# Shaping an antibody Fv against a HicA toxin

A methionine projected from a helix at the modelled binding site, offering a hydrophobic handhold among largely polar neighbours. It belonged to the target, a HicA family toxin from a type II toxin-antitoxin system of Actinomycetes.

Target sequence: MRRNDLLKRLRKIASEKGLTFELVEGGNHTKVRIGGRTLIVPRHTEINEMTARGILKDAEKESSESDD

Starting antibody Fv: VH: QVQLVESGGGLIQPGGSLRLSCAASGFTFDDHYMSWVRQAPGKGLEWVSVIDDEGYSNYADSVKGRFTISRDNSKNTLYLQMNSLRAEDTAVYYCARTIHSTRYMSYWGQGTLVTVSS VL: QSALTQPPSASGSPGQSVTISCTGTSSDIGDDNLVSWYQQHPGKAPKLMIYEVSKRPSGVPDRFSGSKSGNTASLTVSGLQAEDEADYYCSSVDDDLTTVVFGGGTKLTVL

Here is the predicted structure of the unmutated complex.
Amino acid sequence: MRRNDLLKRLRKIASEKGLTFELVEGGNHTKVRIGGRTLIVPRHTEINEMTARGILKDAEKESSESDD
Amino acid sequence: QVQLVESGGGLIQPGGSLRLSCAASGFTFDDHYMSWVRQAPGKGLEWVSVIDDEGYSNYADSVKGRFTISRDNSKNTLYLQMNSLRAEDTAVYYCARTIHSTRYMSYWGQGTLVTVSS
Amino acid sequence: QSALTQPPSASGSPGQSVTISCTGTSSDIGDDNLVSWYQQHPGKAPKLMIYEVSKRPSGVPDRFSGSKSGNTASLTVSGLQAEDEADYYCSSVDDDLTTVVFGGGTKLTVL
């Protein structure tokens, strides 16, 4: 998946949930904040499909849905 | 209560094959990523492979082309097909429930021992 | 494949604090990577103690804490107890978030 397409899909998820969307660039990754949640996105132009889908699945989860 | 129970370990000669199984219970197996992690006797942890909820997978370089991770969601079971086994594959093999994007292993099974020796 | 460096051993007396370090590169520990810690008693499976640098799963006592600075993550065990004697592993994901890396492990001894 192209990185820009992943970011567009994350923005759409935030919009559909009525949540804020913020990007903060780090050294190796982009931090994507959706409401109170922080997701880590690789800075590569092409992102591995399993990685991209995992990020999208984490974005869709409610904040109280941790595995712990 | 989350439970993961590995089976299928044993003694095998170099060049042989084994299939490991991991029976899962106490959670919605279909919704989770799963990993295999191995530990050689007296050594540290080594990640082997991960499979997502749709069957896409990734592997450590040391096993790529020889090992195949798979899952059967109807049986709540994770598999590791190990082909072309080498002495350096001797380890306890753990299955683990794995968090999607950050890949930490929230729950682990007890492990099953694979010994590859002449 | 131990890309993360841990001291091979650490020790402390009951009731004291011990800190175990985990040093990597900017690509695996850096300011934006997430780190987890696992405890393993002899003959037992590993147990998740810390995730996302500093978060504790339910059932892990608050005397276990995690932090990160630069390319080094740290696990601190305060109020050291005999049952804390175990091997401890740090873990991270590579910079494209595709492979998992473990530290070499630290044997914690309670004196």

All structures and effects of swaps were inferred by computer prediction, not measured. Binder residues carry H: for the heavy chain or L: for the light chain, and target residues have no prefix. Numbering is sequential along each chain. Each mutant was compared with the current lead, initially the starting design.

## The Met50 helix and the acidic tail

The first mutant was H:Val50→Ile/H:Arg103→Lys. The valine had rested against Met50, and the arginine had hydrogen-bonded to Thr51. The pair was predicted to be harmless. Isoleucine still met Met50, while lysine only grazed the helix, suggesting that the bond to Thr51 was dispensable. Mutants that merely matched the lead were not carried forward.

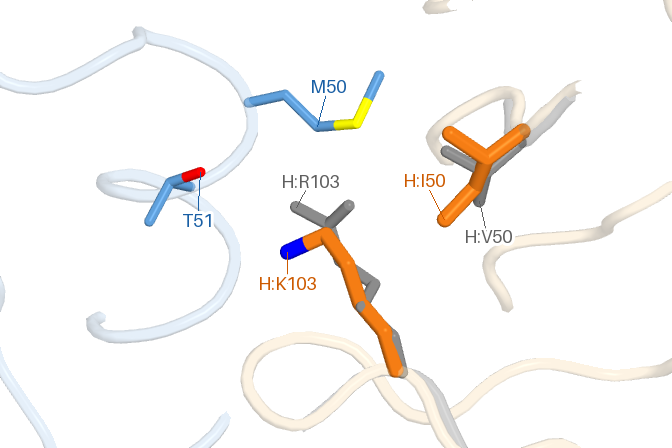
H:Val50→Ile/H:Arg103→Lys near Met50 and Thr51, with old side chains gray, new ones orange and target residues blue. In every panel, a dashed line is a polar contact in that particular model; only those that persist from model to model count as bonds in the text.

H:Tyr33→Phe/H:Glu54→Met removed a tyrosine that touched Met50 and Lys57 and hydrogen-bonded to the backbone of Met50 and Gly54, along with a glutamate paired with Arg53. Predicted binding hardly changed. Phenylalanine lay against Met50 and Gly54, and methionine against Arg53, so nonpolar packing may have stood in for the polar bonds.

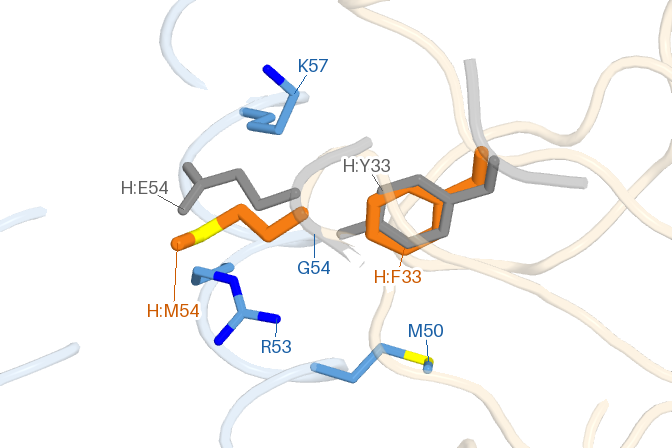
H:Tyr33→Phe/H:Glu54→Met beside Met50, Arg53, Gly54 and Lys57.

In H:Ser101→Ala/L:Asp96→Gly, the serine had touched Ile55 and hydrogen-bonded to Asp58, while the aspartate had brushed Pro42, His44 and Thr51. These swaps were predicted to be harmless. Alanine kept only the Ile55 contact and glycine stayed peripheral, implying that the serine's bonds were not essential.

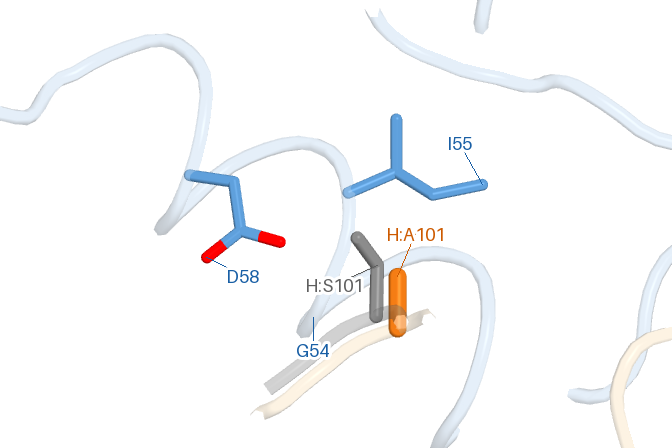
H:Ser101→Ala beside Gly54, Ile55 and Asp58.

H:Ile99→Val/L:Tyr51→Ser involved the target's acidic tail, where the isoleucine touched Asp67 and the framework tyrosine hydrogen-bonded to Asp68. The predicted effect was neutral. Valine still reached Asp67, but serine made no lasting contact and H:Arg97 lost its salt bridge to Asp67. Those particular polar links apparently contributed little.

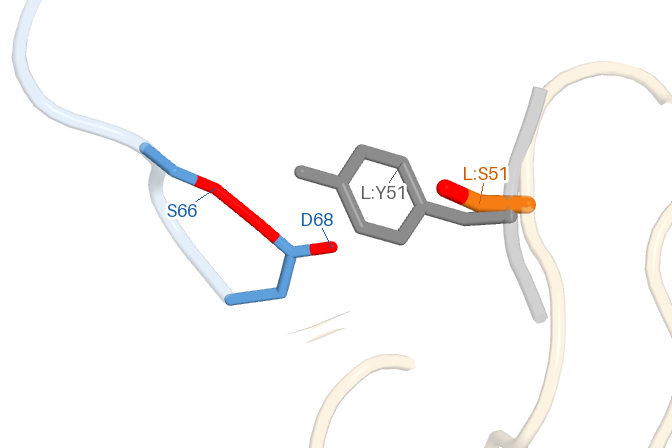
L:Tyr51→Ser near Ser66 and Asp68.

Next came H:Arg97→Lys/L:Leu97→Thr. The arginine had paired with Asp67. The leucine had nestled among His29, Ile40, Pro42 and Thr51, its backbone hydrogen-bonded to Thr51. This mutant was predicted to impair binding and was dropped. It could not be placed reliably on the target, leaving its contacts unknown. The smaller, more polar threonine may have filled the leucine's niche poorly, although either swap could have been responsible.

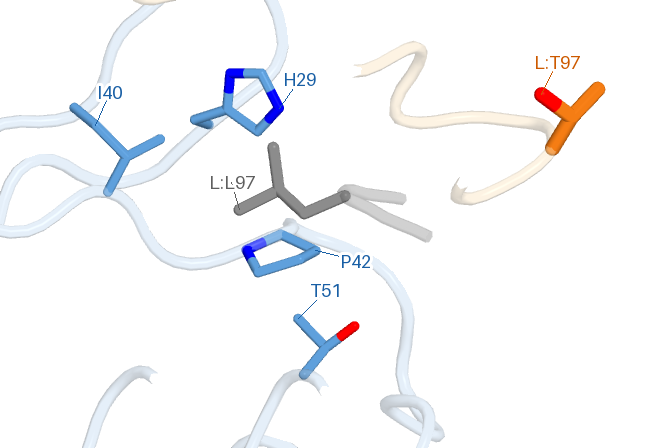
L:Leu97→Thr, overlaid on the earlier design's pose, among His29, Ile40, Pro42 and Thr51.

## The Asn28 loop and the helix face

L:Asp31→Asn/L:Tyr51→Ser replaced an aspartate that skimmed Gly27 and Lys31, and again removed the tyrosine bonded to Asp68. It was predicted to be harmless. Asparagine settled against Gly27 and hydrogen-bonded to Asn28, while serine again lost the tail and L:Leu34 left Ile40. Gains and losses may have cancelled.

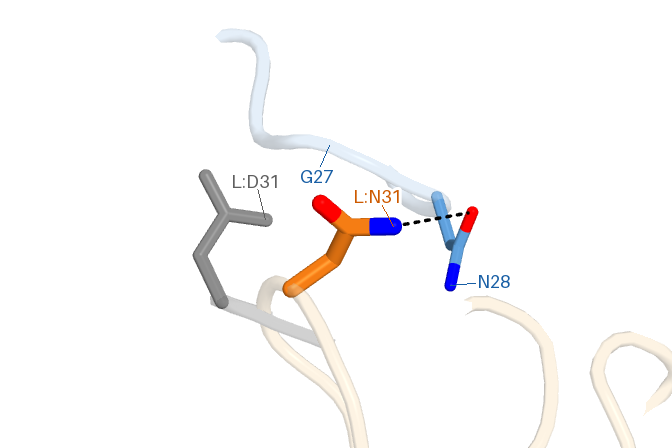
L:Asp31→Asn beside Gly27 and Asn28.

In H:His100→Tyr/L:Asp32→His, the histidine had lain along Gly54 and Lys57 and bonded to Asp58. The aspartate had hydrogen-bonded to the backbone from Gly27 to His29. Binding was predicted to stay much the same. Tyrosine bonded to Lys61 instead, and the new histidine touched Ile40. Fresh contacts with Asn28 from L:Ser26, L:Ser27 and L:Asp31 perhaps compensated.

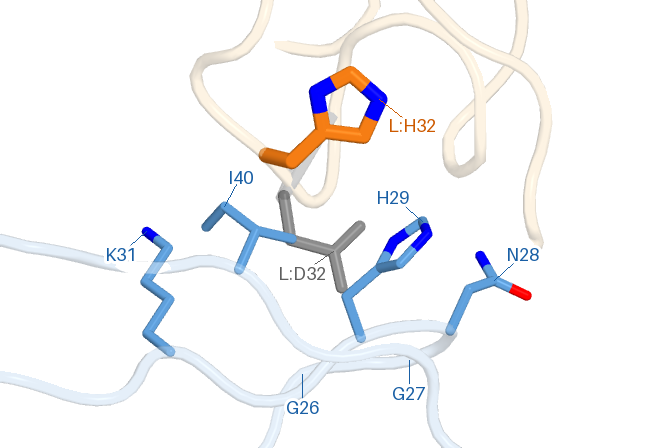
L:Asp32→His with Gly26, Gly27, Asn28, His29, Lys31 and Ile40.

H:Ser57→Met/H:Ser101→Arg enlarged a serine at the fringe of Met50 and another that contacted Ile55 and Asp58. The prediction showed neither help nor harm. Methionine remained marginal. Arginine formed a salt bridge with Asp58 and bonded to the Thr38 backbone, but approached the positive Arg37. That repulsion, with polar bonds lost by H:Tyr33 and H:Asp52, plausibly offset the gains.

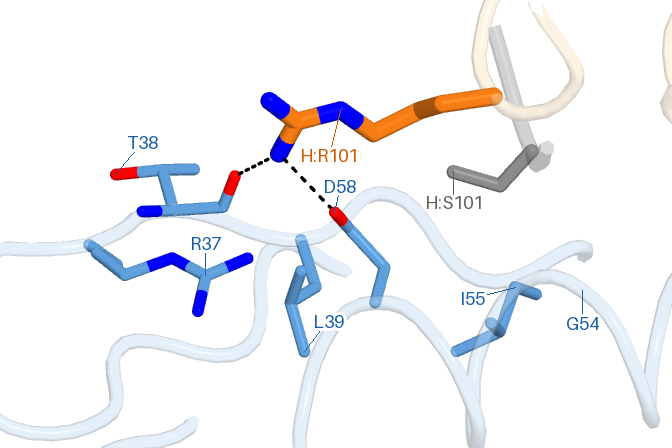
H:Ser101→Arg near Arg37, Thr38, Ile55 and Asp58.

L:Asp31→Ser/L:Asp95→Leu removed an acid lying near Gly27 and Lys31 and another whose backbone bonded to His29. Together they were predicted to be harmless. Serine hydrogen-bonded to the Gly27 backbone, and leucine touched Asn28. The His29 bond survived, presumably because it needed no particular side chain.

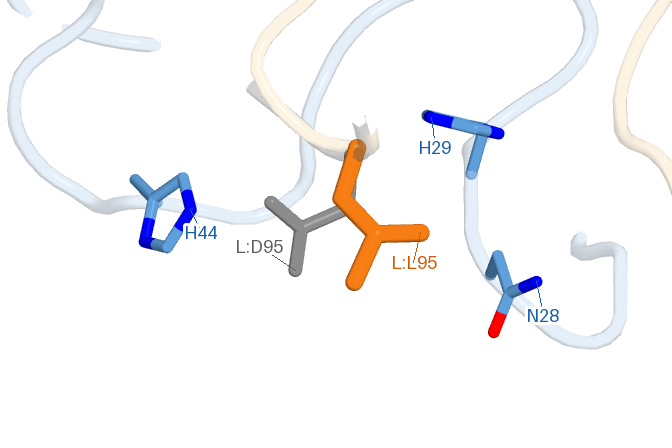
L:Asp95→Leu near Asn28, His29 and His44.

H:Tyr33→Asp/L:Asp96→Gln exchanged the tyrosine on Met50 and the aspartate at the edge of Pro42, His44 and Thr51. Predicted binding held level. The new aspartate had no stable partner, but H:Tyr56 came against Met50, and glutamine hydrogen-bonded to His44 and, through its backbone, Thr51. These additions may have masked the loss of the ring.

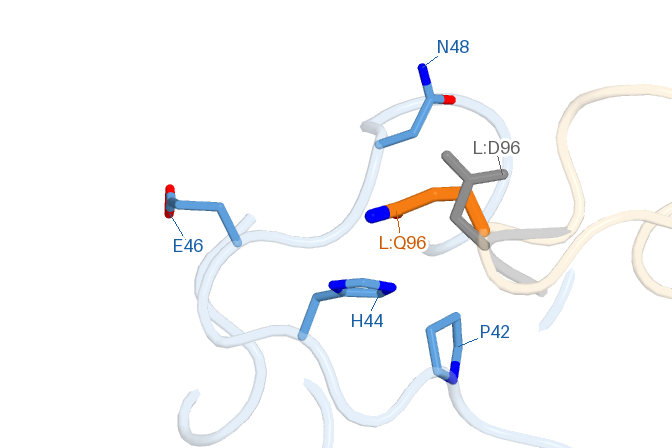
L:Asp96→Gln with Pro42, His44, Glu46 and Asn48.

## The heavy-chain loops and their charged partners

In H:Ile99→Gly/H:Tyr104→Arg, both in CDR-H3, the isoleucine had touched Asp67, whereas the tyrosine had made no consistent contact. The mutant was predicted to improve binding greatly and became the current lead. Arginine formed a salt bridge with Asp68 and hydrogen-bonded to the Ser66 backbone, while glycine scarcely reached Asp68. A long, positive side chain probably suited the acidic tail, and glycine may have let the loop adjust, but neither swap was tested alone.

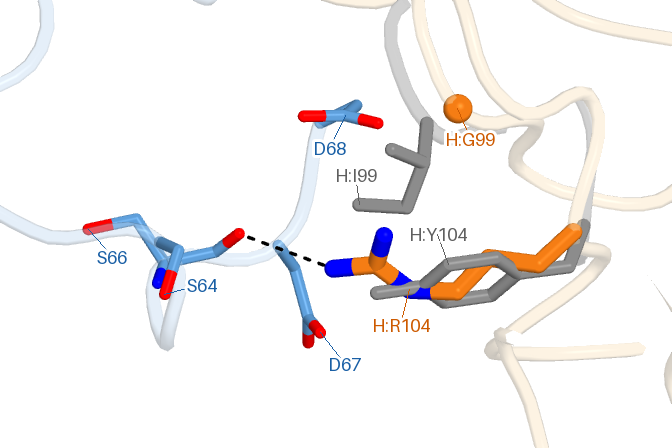
H:Ile99→Gly/H:Tyr104→Arg with Ser64, Ser66, Asp67 and Asp68.

H:Asp53→Tyr/H:Tyr56→Glu followed in CDR-H2. In the current lead, the aspartate formed salt bridges with Arg53 and Lys57, and the tyrosine only brushed Met50 and Arg53. The pair was predicted to be helpful and was carried forward in a new lead. The incoming tyrosine lay against Arg53 and Lys57, glutamate touched Met50, and H:Glu54 lost its salt bridge to Arg53. A ring covering the long stems of basic side chains may have been worth more than exposed ion pairs, though the glutamate could also have contributed.

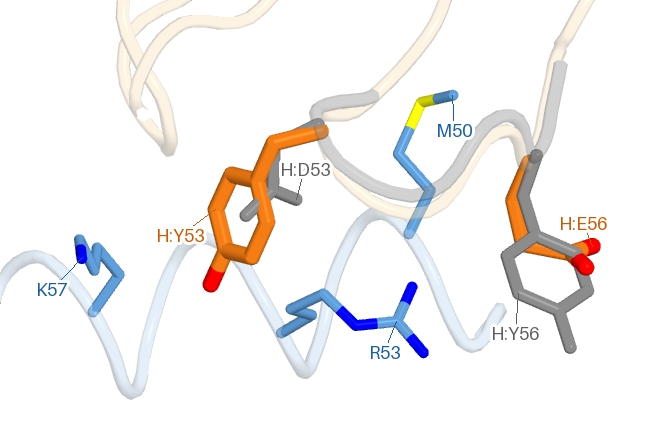
H:Asp53→Tyr/H:Tyr56→Glu beside Met50, Arg53 and Lys57.

H:Ile51→Tyr/H:Gly99→Lys replaced an isoleucine that grazed Met50 and a glycine that by then had no regular contact. It was predicted to be harmful and was set aside. Tyrosine found no steady partner, lysine paired with Asp58 but sat near the like-charged Lys61, and H:Tyr33 stopped packing against Gly54. Repulsion, lost loop flexibility or the tyrosine's bulk could each have been to blame.

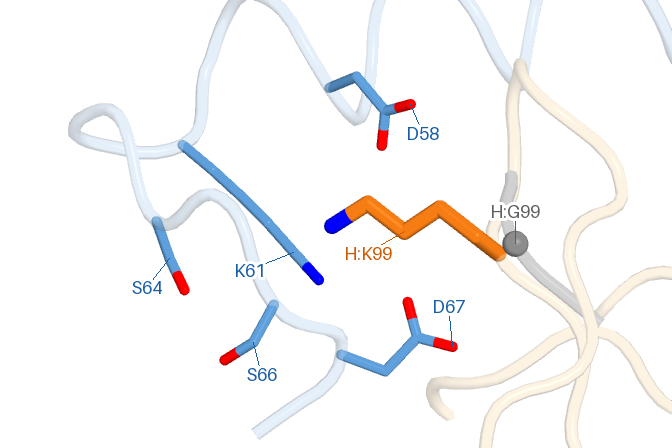
H:Gly99→Lys near Asp58, Lys61, Ser64, Ser66 and Asp67.

In H:His100→Phe/H:Ser106→Tyr, the histidine had covered Gly54 and Lys57 while hydrogen-bonding to Asp58 and Lys61, and the serine had just reached Asp68. The swaps were predicted to be harmless. Phenylalanine packed against the same helix residues without hydrogen bonds, and tyrosine only skimmed Asp67. As with the earlier tyrosine at H:100, an aromatic ring seemed sufficient.

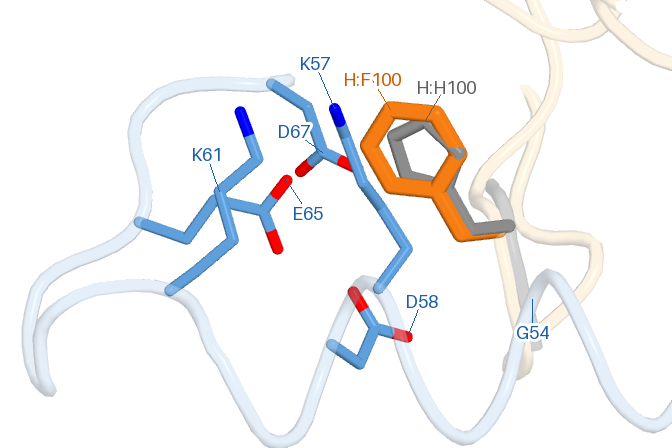
H:His100→Phe with Gly54, Lys57, Asp58 and Lys61.

## Around Arg53 and His29

H:Glu54→Asp/L:Asp32→Asn shortened a glutamate resting on Arg53 and neutralised an aspartate resting on His29. The mutant was predicted to impair binding severely and was discarded. The new aspartate formed a salt bridge with Arg53, but asparagine hardly reached Asn28 or His29. L:Ser26 also lost its backbone bond to Asn28, and H:Tyr33 its packing on Gly54. A loosened light-chain grip may have contributed, yet the contacts did not explain so large a drop, and both positions had tolerated other swaps in the starting design.

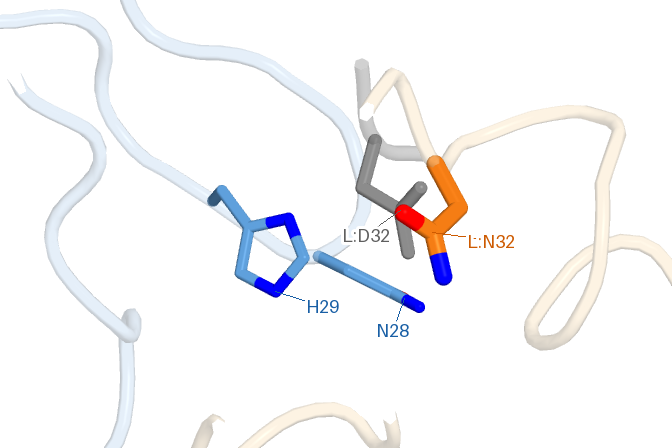
L:Asp32→Asn near Asn28 and His29, with the old binder overlaid on the new pose.

H:Ser106→Gly/L:Asp95→Gln altered the serine bordering Asp68 and the aspartate whose backbone bonded to His29. It was predicted to be harmless, leaving the lead unchanged. Glycine stayed marginal, and glutamine kept the His29 bond as leucine had, again suggesting a backbone role at L:95.

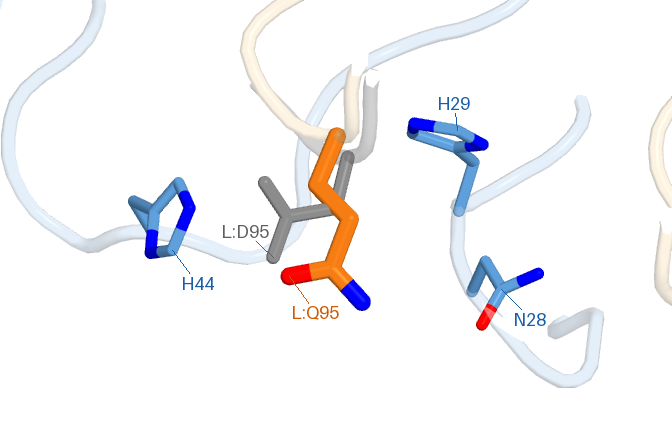
L:Asp95→Gln near Asn28, His29 and His44.

## The whole interface

The best design overall carried H:Asp53→Tyr/H:Tyr56→Glu/H:Ile99→Gly/H:Tyr104→Arg and the original light chain. It was predicted to bind far better than the start, with moderate confidence in its modelled interface.

Final design: VH: QVQLVESGGGLIQPGGSLRLSCAASGFTFDDHYMSWVRQAPGKGLEWVSVIDYEGESNYADSVKGRFTISRDNSKNTLYLQMNSLRAEDTAVYYCARTGHSTRRMSYWGQGTLVTVSS VL: QSALTQPPSASGSPGQSVTISCTGTSSDIGDDNLVSWYQQHPGKAPKLMIYEVSKRPSGVPDRFSGSKSGNTASLTVSGLQAEDEADYYCSSVDDDLTTVVFGGGTKLTVL

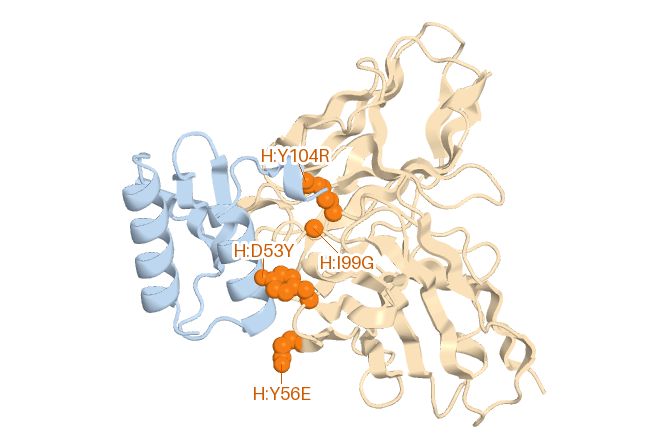
The final complex, with the target pale blue, the binder pale orange and side chains that differ from the start as orange spheres.

The predictions favored a binder that met the acidic tail with positive charge, with arginine at H:104 pairing with Asp67 and Asp68, accompanied by glycine at H:99. Along the helix they favored packing: tyrosine at H:53 over Arg53 and Lys57, together with glutamate at H:56, and a ring at H:100 over Gly54. H:Tyr33, H:Val50 and H:Asp52 surrounded Met50, although the first two tolerated swaps. On the light chain they favored keeping the hydrophobic L:Leu97 against His29, Ile40, Pro42 and Thr51, while L:95 accepted varied side chains.

The combinations to avoid were lysine at H:97 with threonine at L:97, tyrosine at H:51 with lysine at H:99, and especially aspartate at H:54 with asparagine at L:32. The latter two each introduced a salt bridge, so a new charge pair was no guarantee of better predicted binding.